# Nanobody mutations against a carrier domain

A serine set between an aspartate and a leucine, at the start of a helix, marked the binding site on the target, a carrier domain-containing protein from Alphaproteobacteria.

Target sequence: MPRLTTRLDVIREICHHLAPYQAGERPIIGATVIAKDLTIDSLAIMDMVMELEDRFDVSIPMNVVAEIHTVDQLADTILDLRAKR

Starting nanobody: AVQLQASGGGFVQPGGSLRLSCAASGFTFRNYNMGWFRQAPGKEREFVSYIYPRGGRTYYEDSVKGRFTISRDNSKNTVYLQMNSLRAEDTATYYCAAKGLVIRGGRLVMEEYWGQGTQVTVSS

Backbone model:
């Protein structure tokens, strides 16, 4: 049975992967700017993207990843790519 | 300066094998995704294979799955493409490429480098 994917499901998964990189006690939310607000480097971002591609069965081109700034934008990108399948 | 030098091409009969190498310099090799692309005369360059910096995760275009194997040796700054069971349709110039993401000013920037290419000709 194919898995229905909600926006909340995607955001929860993204926040799960980002949790180790939380800066201080600031919560990770949709508006979090991944490369600026967290203690994460580009290799860890690429690892997360790779895992999200597997989890949601999508392919995210690297030039598209480079345009993403926030958790919300990453989630919307995944949802858009899922819809085009 | 960044350099990607591909080698190992040649003439081979259908069913034969070749191993391509791409030696890299001028950037932190271990941080970049490495890939092979190919272009036949009059055609668009197409994706062949890709390997992530760690974990050994690999991706292949459908027509080469099971025949081609990408690998990398980070100690030698070199990526390889083992090509088995070659077909006439594999004839092309093969290019290695490096693609990575860096953080600049709180945002991701894609960096992309291309090699010269090496010719592979599969003919009976």
């Amino acid at each position: 049975m194919p898995r229905l994917t909600t926006r909340l499901d995607v955001i929860r998964e993204i926040c799960h992967h980002l949790a180790p990189y939380q800066a201080g006690e600031r919560p990770i939310i949709g508006a979090t700017v991944i490369a600026k607000d967290l203690t994460i480097d580009s290799l860890a971002i690429m690892d997360m993207v790779m895992e999200l591609e597997d989890r949601f069965d999508v392919s995210i081109p690297m030039n598209v990843v480079a345009e993403i700034h926030t958790v919300d934008q990453l989630a919307d990108t995944i949802l858009d790519l899922r819809a085009k399948r | 300066a960044v350099q990607l030098q591909a080698s190992g091409g040649g003439f081979v009969q259908p069913g034969g094998s070749l191993r391509l190498s791409c030696a890299a310099s001028g950037f932190t090799f271990r941080n970049y995704n490495m890939g092979w692309f190919r272009q036949a005369p009059g055609k668009e360059r197409e994706f062949v294979s890709y390997i992530y910096p760690r974990g050994g995760r690999t991706y292949y275009e459908d027509s080469v799955k099971g025949r081609f194997t990408i690998s990398r040796d980070n100690s030698k700054n070199t990526v390889y493409l083992q090509m088995n069971s070659l077909r006439a349709e594999d004839t092309a110039t093969y290019y290695c490429a490096a693609k990575g993401l860096v953080i600049r000013g709180g945002r991701l920037v894609m960096e992309e480098y291309w090699g010269q290419g090496t010719q592979v000709t599969v003919s009976s």

All structures and effects on binding were computed, not measured. Residues are numbered sequentially along each chain, not by an antibody scheme. Each round mutated the template, meaning the best design so far.

## Round 1: R54H/G106I

Binder R54 in CDR2 formed a salt bridge with target D47, while G106 in CDR3 grazed target A35 and K36. Variant R54H/G106I had lower predicted affinity than the template. It gave no reliable pose. Losing the salt bridge was a plausible cause, though neither mutation was tested alone.

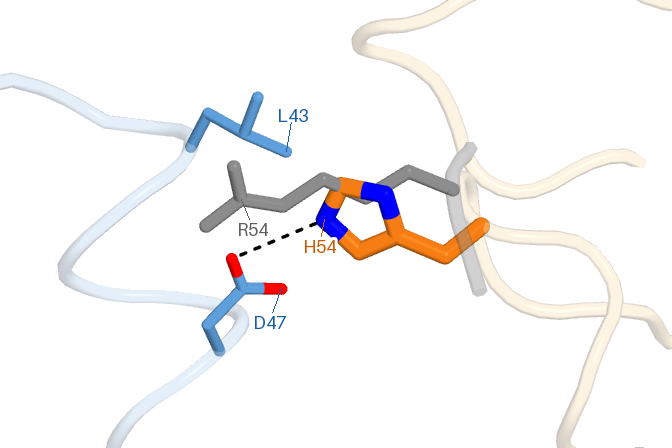
R54H beside target L43 and D47, with the old side chain gray, the new one orange and target residues blue. Throughout, dashed lines are the polar contacts of just the one model drawn; the text counts only contacts that most of the models share.

## Round 2: Y59R

Binder Y59 in CDR2 only brushed target E53. Y59R pushed predicted binding sharply upward and became the template. The arginine hydrogen-bonded to target S59, while binder N31 eased away from target L43. A long, positive side chain probably suited this acidic edge of the site.

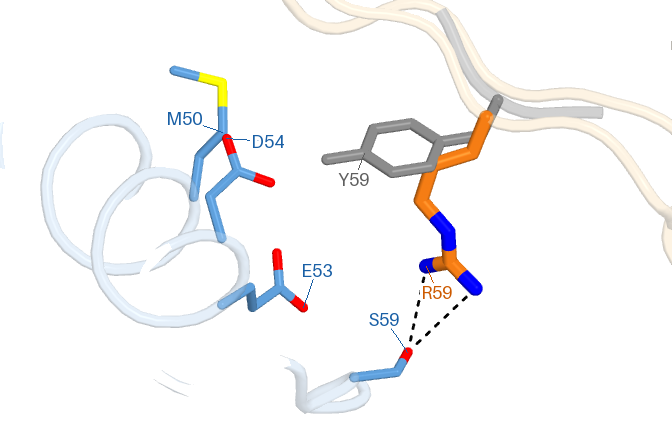
Y59R with target M50, E53, D54 and S59.

## Round 3: R59S

Serine replaced binder R59, the hydrogen-bond partner of target S59. Modelled binding under R59S was impaired. The new serine, probably too short, made no lasting contact. Target E53 lost its hydrogen bond to binder Y52, although it gained a salt bridge with binder R57.

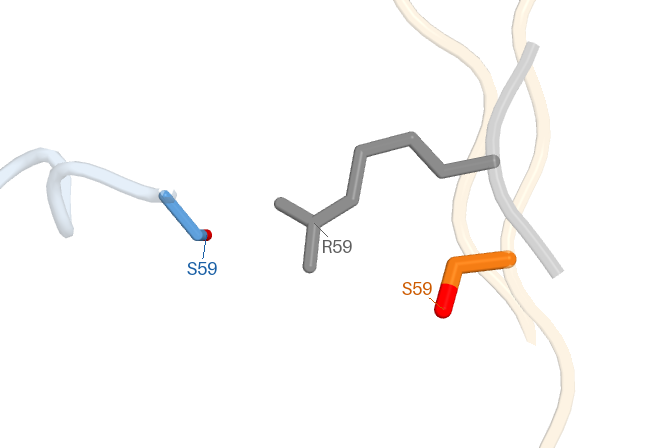
Binder mutation R59S opposite target S59.

## Round 4: N31M

Binder N31 in CDR1 lay at the fringe of target L43 and M46. When N31M was applied, contact with the target was expected to weaken. Methionine skimmed the same two residues, so the contacts did not explain the decline.

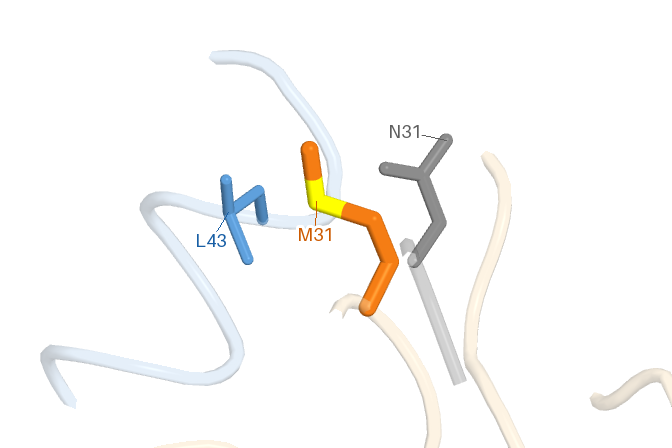
N31M near target L43.

## Round 5: R54Y/R59W

Aromatic residues replaced two binder arginines: R54, paired with target D47, and R59, bonded to target S59. Judged against the template, the variant's predicted hold was far looser. No dependable pose emerged. Removing two positive charges facing an acidic surface was the likely cost.

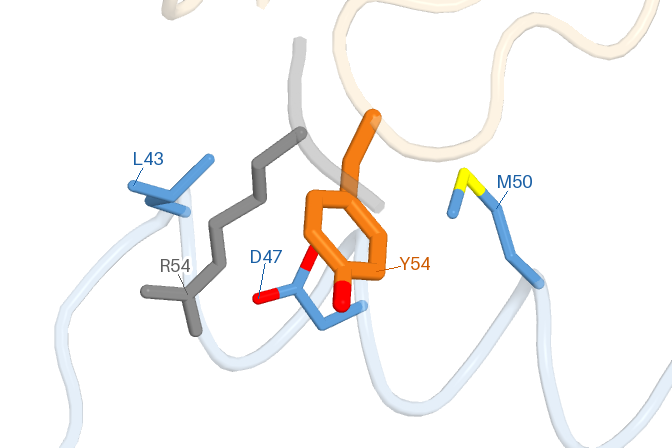
R54Y with target L43, D47 and M50.

## Round 6: N31M/I103N

Binder N31 grazed target L43 and M46, and I103 in CDR3 rested against target A35, D41 and S42. Variant N31M/I103N had much lower computed affinity than the template and could not be placed with confidence. N31M alone had cost less, suggesting that polar asparagine was a poor substitute for isoleucine's packing.

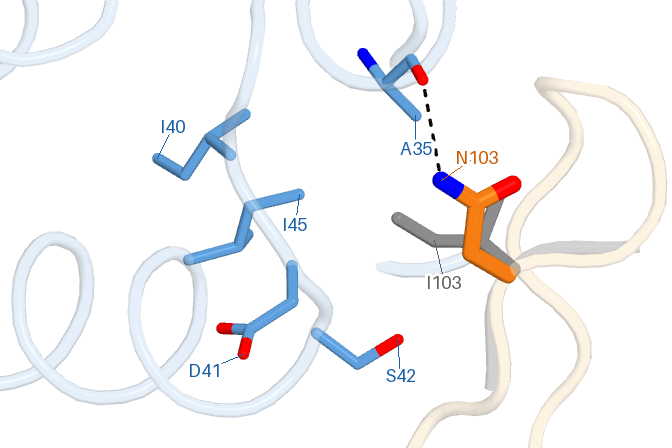
I103N among target A35, I40, D41, S42 and I45.

## Round 7: R59L/G106P

Binder R59 bonded to target S59, and G106 sat loosely by target A35 and K36. R59L/G106P pushed predicted binding downward. Proline packed against target K36, but leucine could not keep the hydrogen bond, and binder L108 lost target V65. Those losses apparently outweighed the new contact.

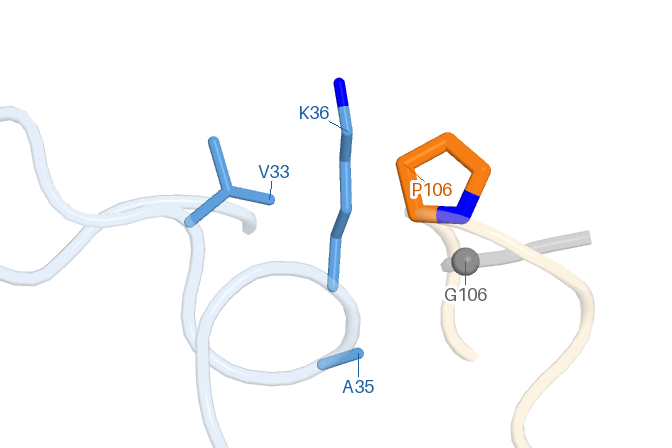
G106P beside target V33, A35 and K36.

## Round 8: N31D/R59Y

This pair put an acid at binder position 31, near target L43 and M46, and returned R59, the partner of target S59, to tyrosine. Predicted binding under N31D/R59Y was severely impaired, with no trustworthy pose. Undoing round 2 may have been enough, leaving the aspartate's effect unknown.

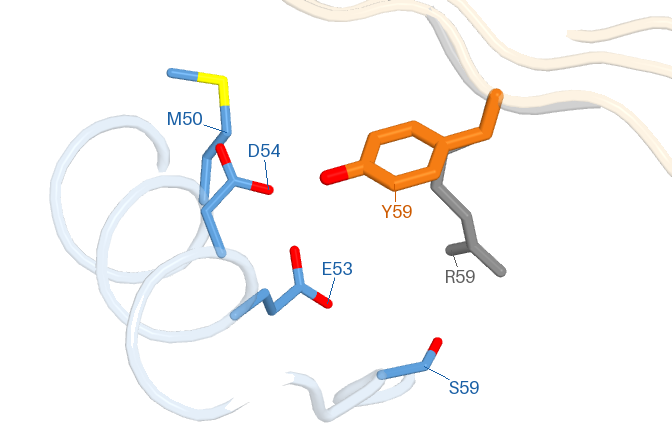
R59Y laid onto the template's pose, with target M50, E53, D54 and S59.

## Round 9: G106W/L108Y

In the binder's CDR3, G106 hardly reached target A35 and K36, while L108 lay against target I45, V65 and A66. When G106W/L108Y was applied, contact was predicted to weaken greatly. The pose was uncertain, but two large rings may have crowded this end of the site.

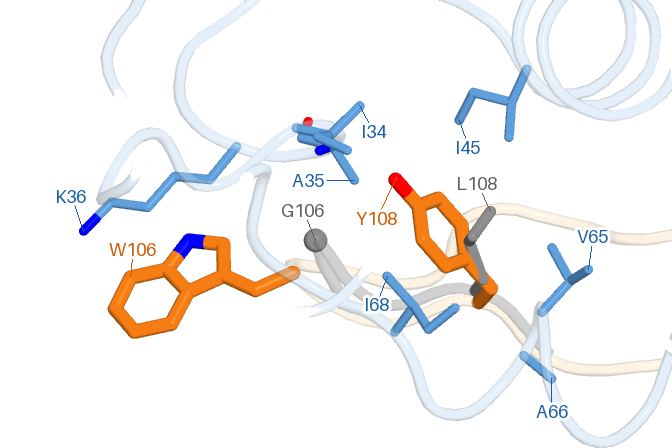
G106W/L108Y with target I34, A35, K36, I45, V65, A66 and I68.

## Round 10: R59T

Threonine replaced binder R59, which hydrogen-bonded to target S59. Against the template, the R59T variant's modelled hold was looser. Threonine found no stable partner, and binder Y52 lost its hydrogen bond to target E53. As with serine, a short hydroxyl side chain seemed unable to replace arginine's reach and charge.

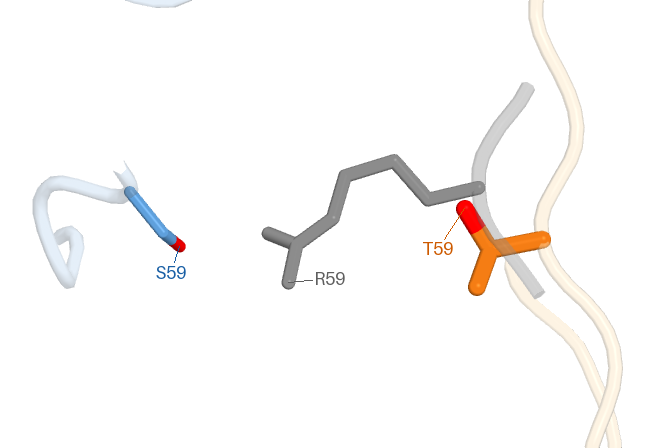
R59T opposite target S59.

## Round 11: I103L/G106E

Binder I103 packed against target A35, D41 and S42, and G106 brushed target A35 and K36. Predicted affinity for variant I103L/G106E was far lower than the template's. Glutamate leaned on target K36, but leucine only grazed target A35, I40 and S42, and binder L108 lost target V65. Isoleucine's shape may have mattered, although the pair left blame unresolved.

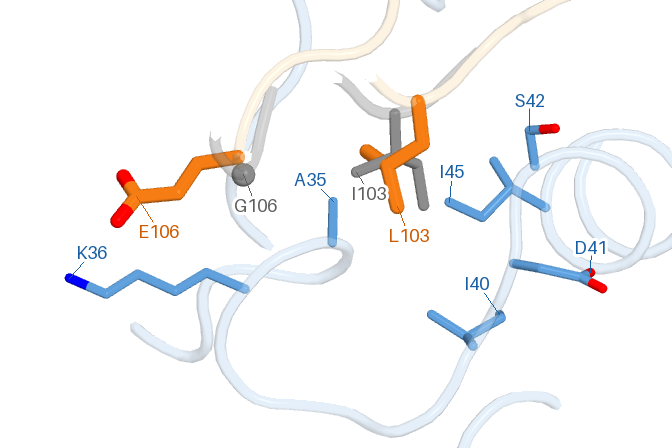
I103L/G106E with target A35, K36, I40, D41, S42 and I45.

## Round 12: R59Y/K99A

Binder R59 bonded to target S59, while K99 in CDR3 lightly touched target M46 and M62. R59Y/K99A drove computed binding steeply downward and left no reliable pose. The return to tyrosine could again account for this, so little was learned about K99.

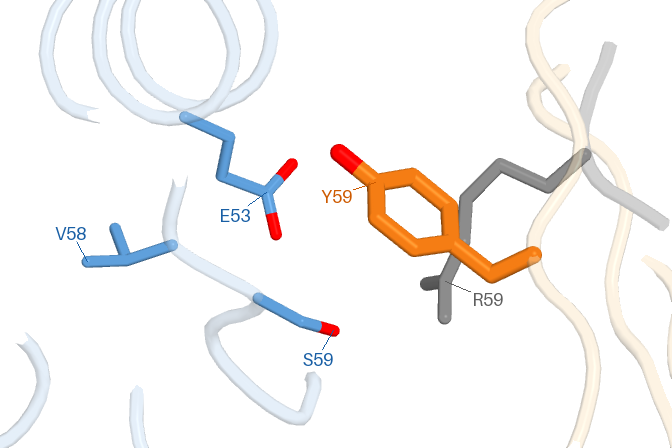
R59Y near target E53, V58 and S59.

## Round 13: L101I

Binder L101 in CDR3 made a backbone hydrogen bond with target S42 and nestled among target M46, M62 and A66. Predicted binding under L101I was improved, and the mutation was carried forward. Isoleucine kept those contacts and added target I45 and V65, so branching nearer the backbone probably fitted this hydrophobic hollow better. Nearby, binder I103 traded target S42 for I40 and I45, and binder L108 let go of target V65.

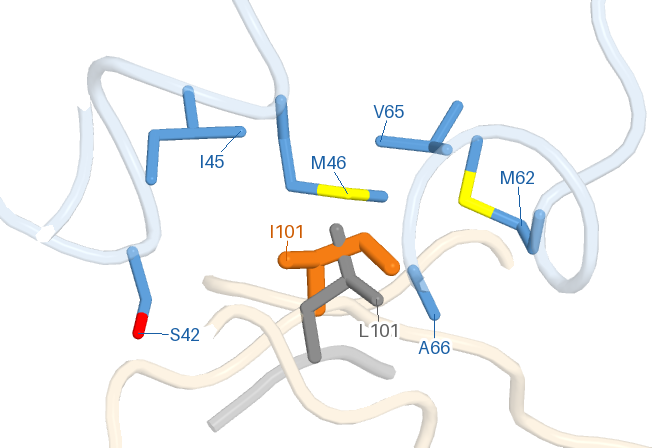
L101I among target S42, I45, M46, M62, V65 and A66.

## Round 14: L108Y/V109I

Binder L108 now rested on target A35, and its neighbour V109 just reached target A66. With L108Y/V109I applied, contact was expected to weaken markedly. No convincing pose was found. Tyrosine at 108 was shared with round 9, hinting at a poor fit for the ring, but it was never tested alone.

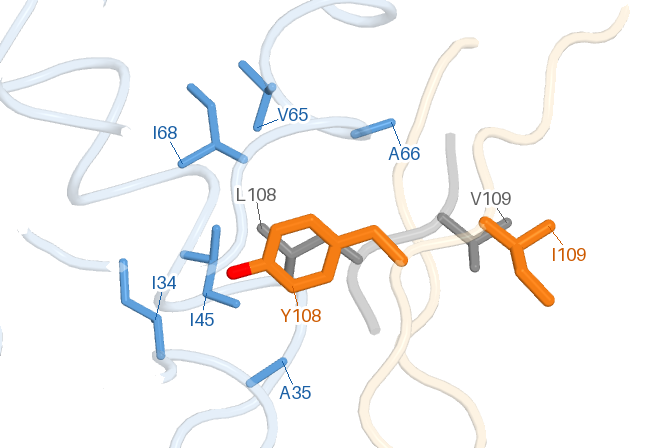
L108Y/V109I with target I34, A35, I45, V65, A66 and I68.

## Round 15: L108M

Binder L108, lying against target A35, became methionine. The variant's predicted hold was neither clearly firmer nor looser, and the template kept leucine. Methionine reached target I45, V65 and I68, while binder R57 gained a salt bridge with target E51. The flexible chain seemed to exchange one hydrophobic seat for a comparable one.

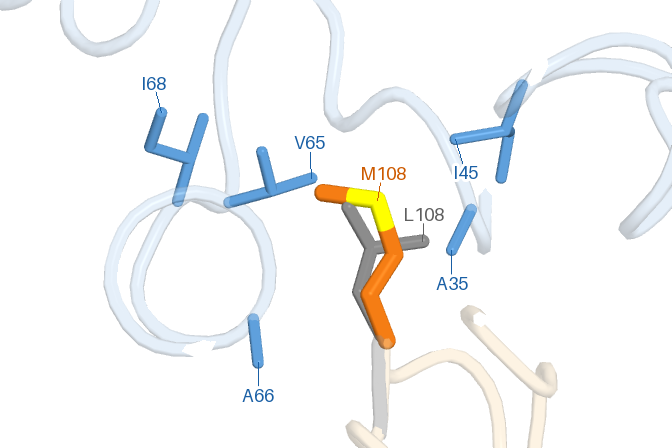
L108M with target A35, I45, V65, A66 and I68.

## Round 16: I103F/L108V

Binder I103 touched target A35, I40, D41 and I45, and binder L108 shared the A35 contact. Variant I103F/L108V had far lower modelled affinity than the template, and its placement was uncertain. Phenylalanine may have been too bulky, valine too short, or both.

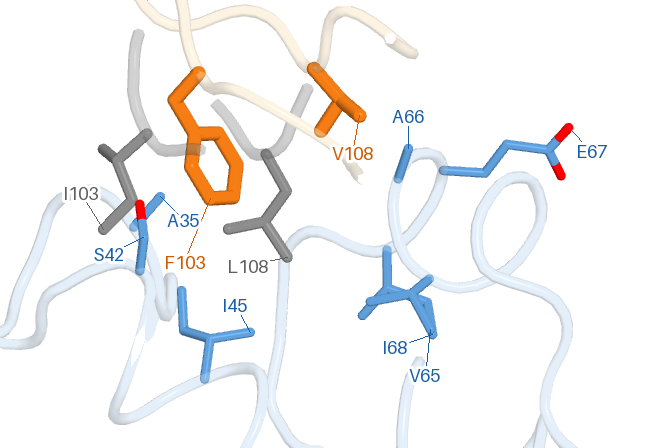
I103F/L108V laid onto the template's pose, with target A35, S42, I45, V65, A66, E67 and I68.

## Round 17: R57L/G106S

Binder R57 in CDR2 lay across target M50 and formed a salt bridge with D54, while binder G106 skimmed target A35 and K36. R57L/G106S pushed predicted binding upward, and both mutations entered the template. Leucine packed against target M50 and E53, and serine against target K36. Binder Y50 gained a hydrogen bond to target E53, and binder Y52 settled onto target M46 and E53. Closer CDR2 packing may have repaid the lost salt bridge, though neither mutation could be credited separately.

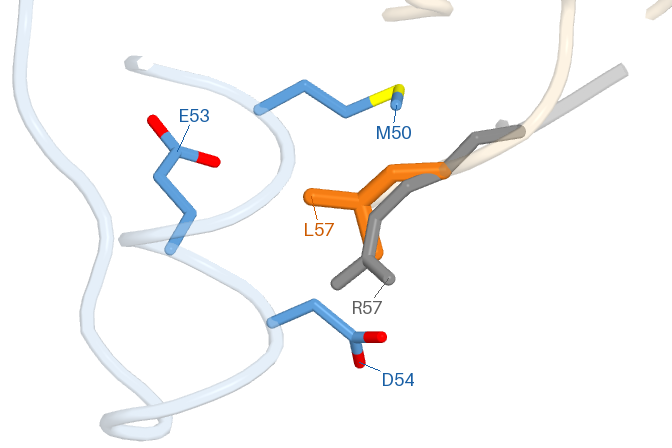
R57L beside target M50, E53 and D54.

## Round 18: I101L

Binder I101, with its backbone bond to target S42 and contacts to I45, M46, M62, V65 and A66, reverted to leucine. Computed binding under I101L was badly impaired. The backbone bond survived, but leucine missed target I45 and V65. Binder N33 and Y52 also lost target M46, and binder Y50 lost its bond to target E53. The fit at 101 therefore seemed to support the other loops too.

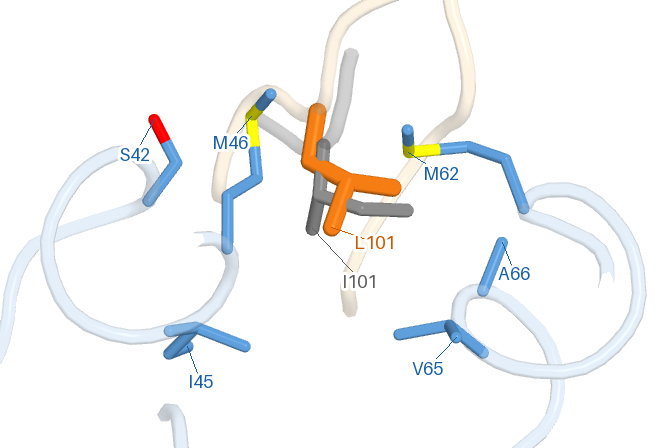
I101L among target S42, I45, M46, M62, V65 and A66.

## Y59R/L101I/R57L/G106S

The best design was the round 17 template, predicted to bind far better than the starting nanobody.

Final sequence: AVQLQASGGGFVQPGGSLRLSCAASGFTFRNYNMGWFRQAPGKEREFVSYIYPRGGLTRYEDSVKGRFTISRDNSKNTVYLQMNSLRAEDTATYYCAAKGIVIRGSRLVMEEYWGQGTQVTVSS

In its confidently modelled interface, binder R59 formed salt bridges with target E53 and D57 and hydrogen bonds to the backbone of target E53 and V58. Binder R54 paired with target D47 and E51.

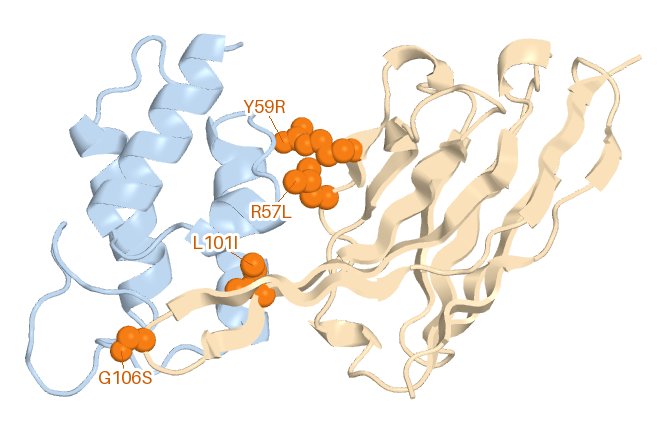
The whole final complex, with the target pale blue, the binder pale orange and side chains that differ from the start as orange spheres.

## What the predictions favored

The predictions favored closely fitted aliphatic side chains on the target's hydrophobic patch and arginines along its acidic rim. The clearest evidence, from single mutations, supported isoleucine over leucine at binder position 101, and arginine over tyrosine, serine or threonine at 59.

Paired mutations gave weaker support for keeping binder I103 and R54 and for combining L57 with S106. Position 108 accepted leucine or methionine. Binder Y50 and Y52, never mutated, supplied hydrogen bonds to target E53.

The changes to avoid in the binder were giving up R59 or I101, putting methionine at 31 and, on paired evidence only, placing aromatic rings at 103, 106 or 108.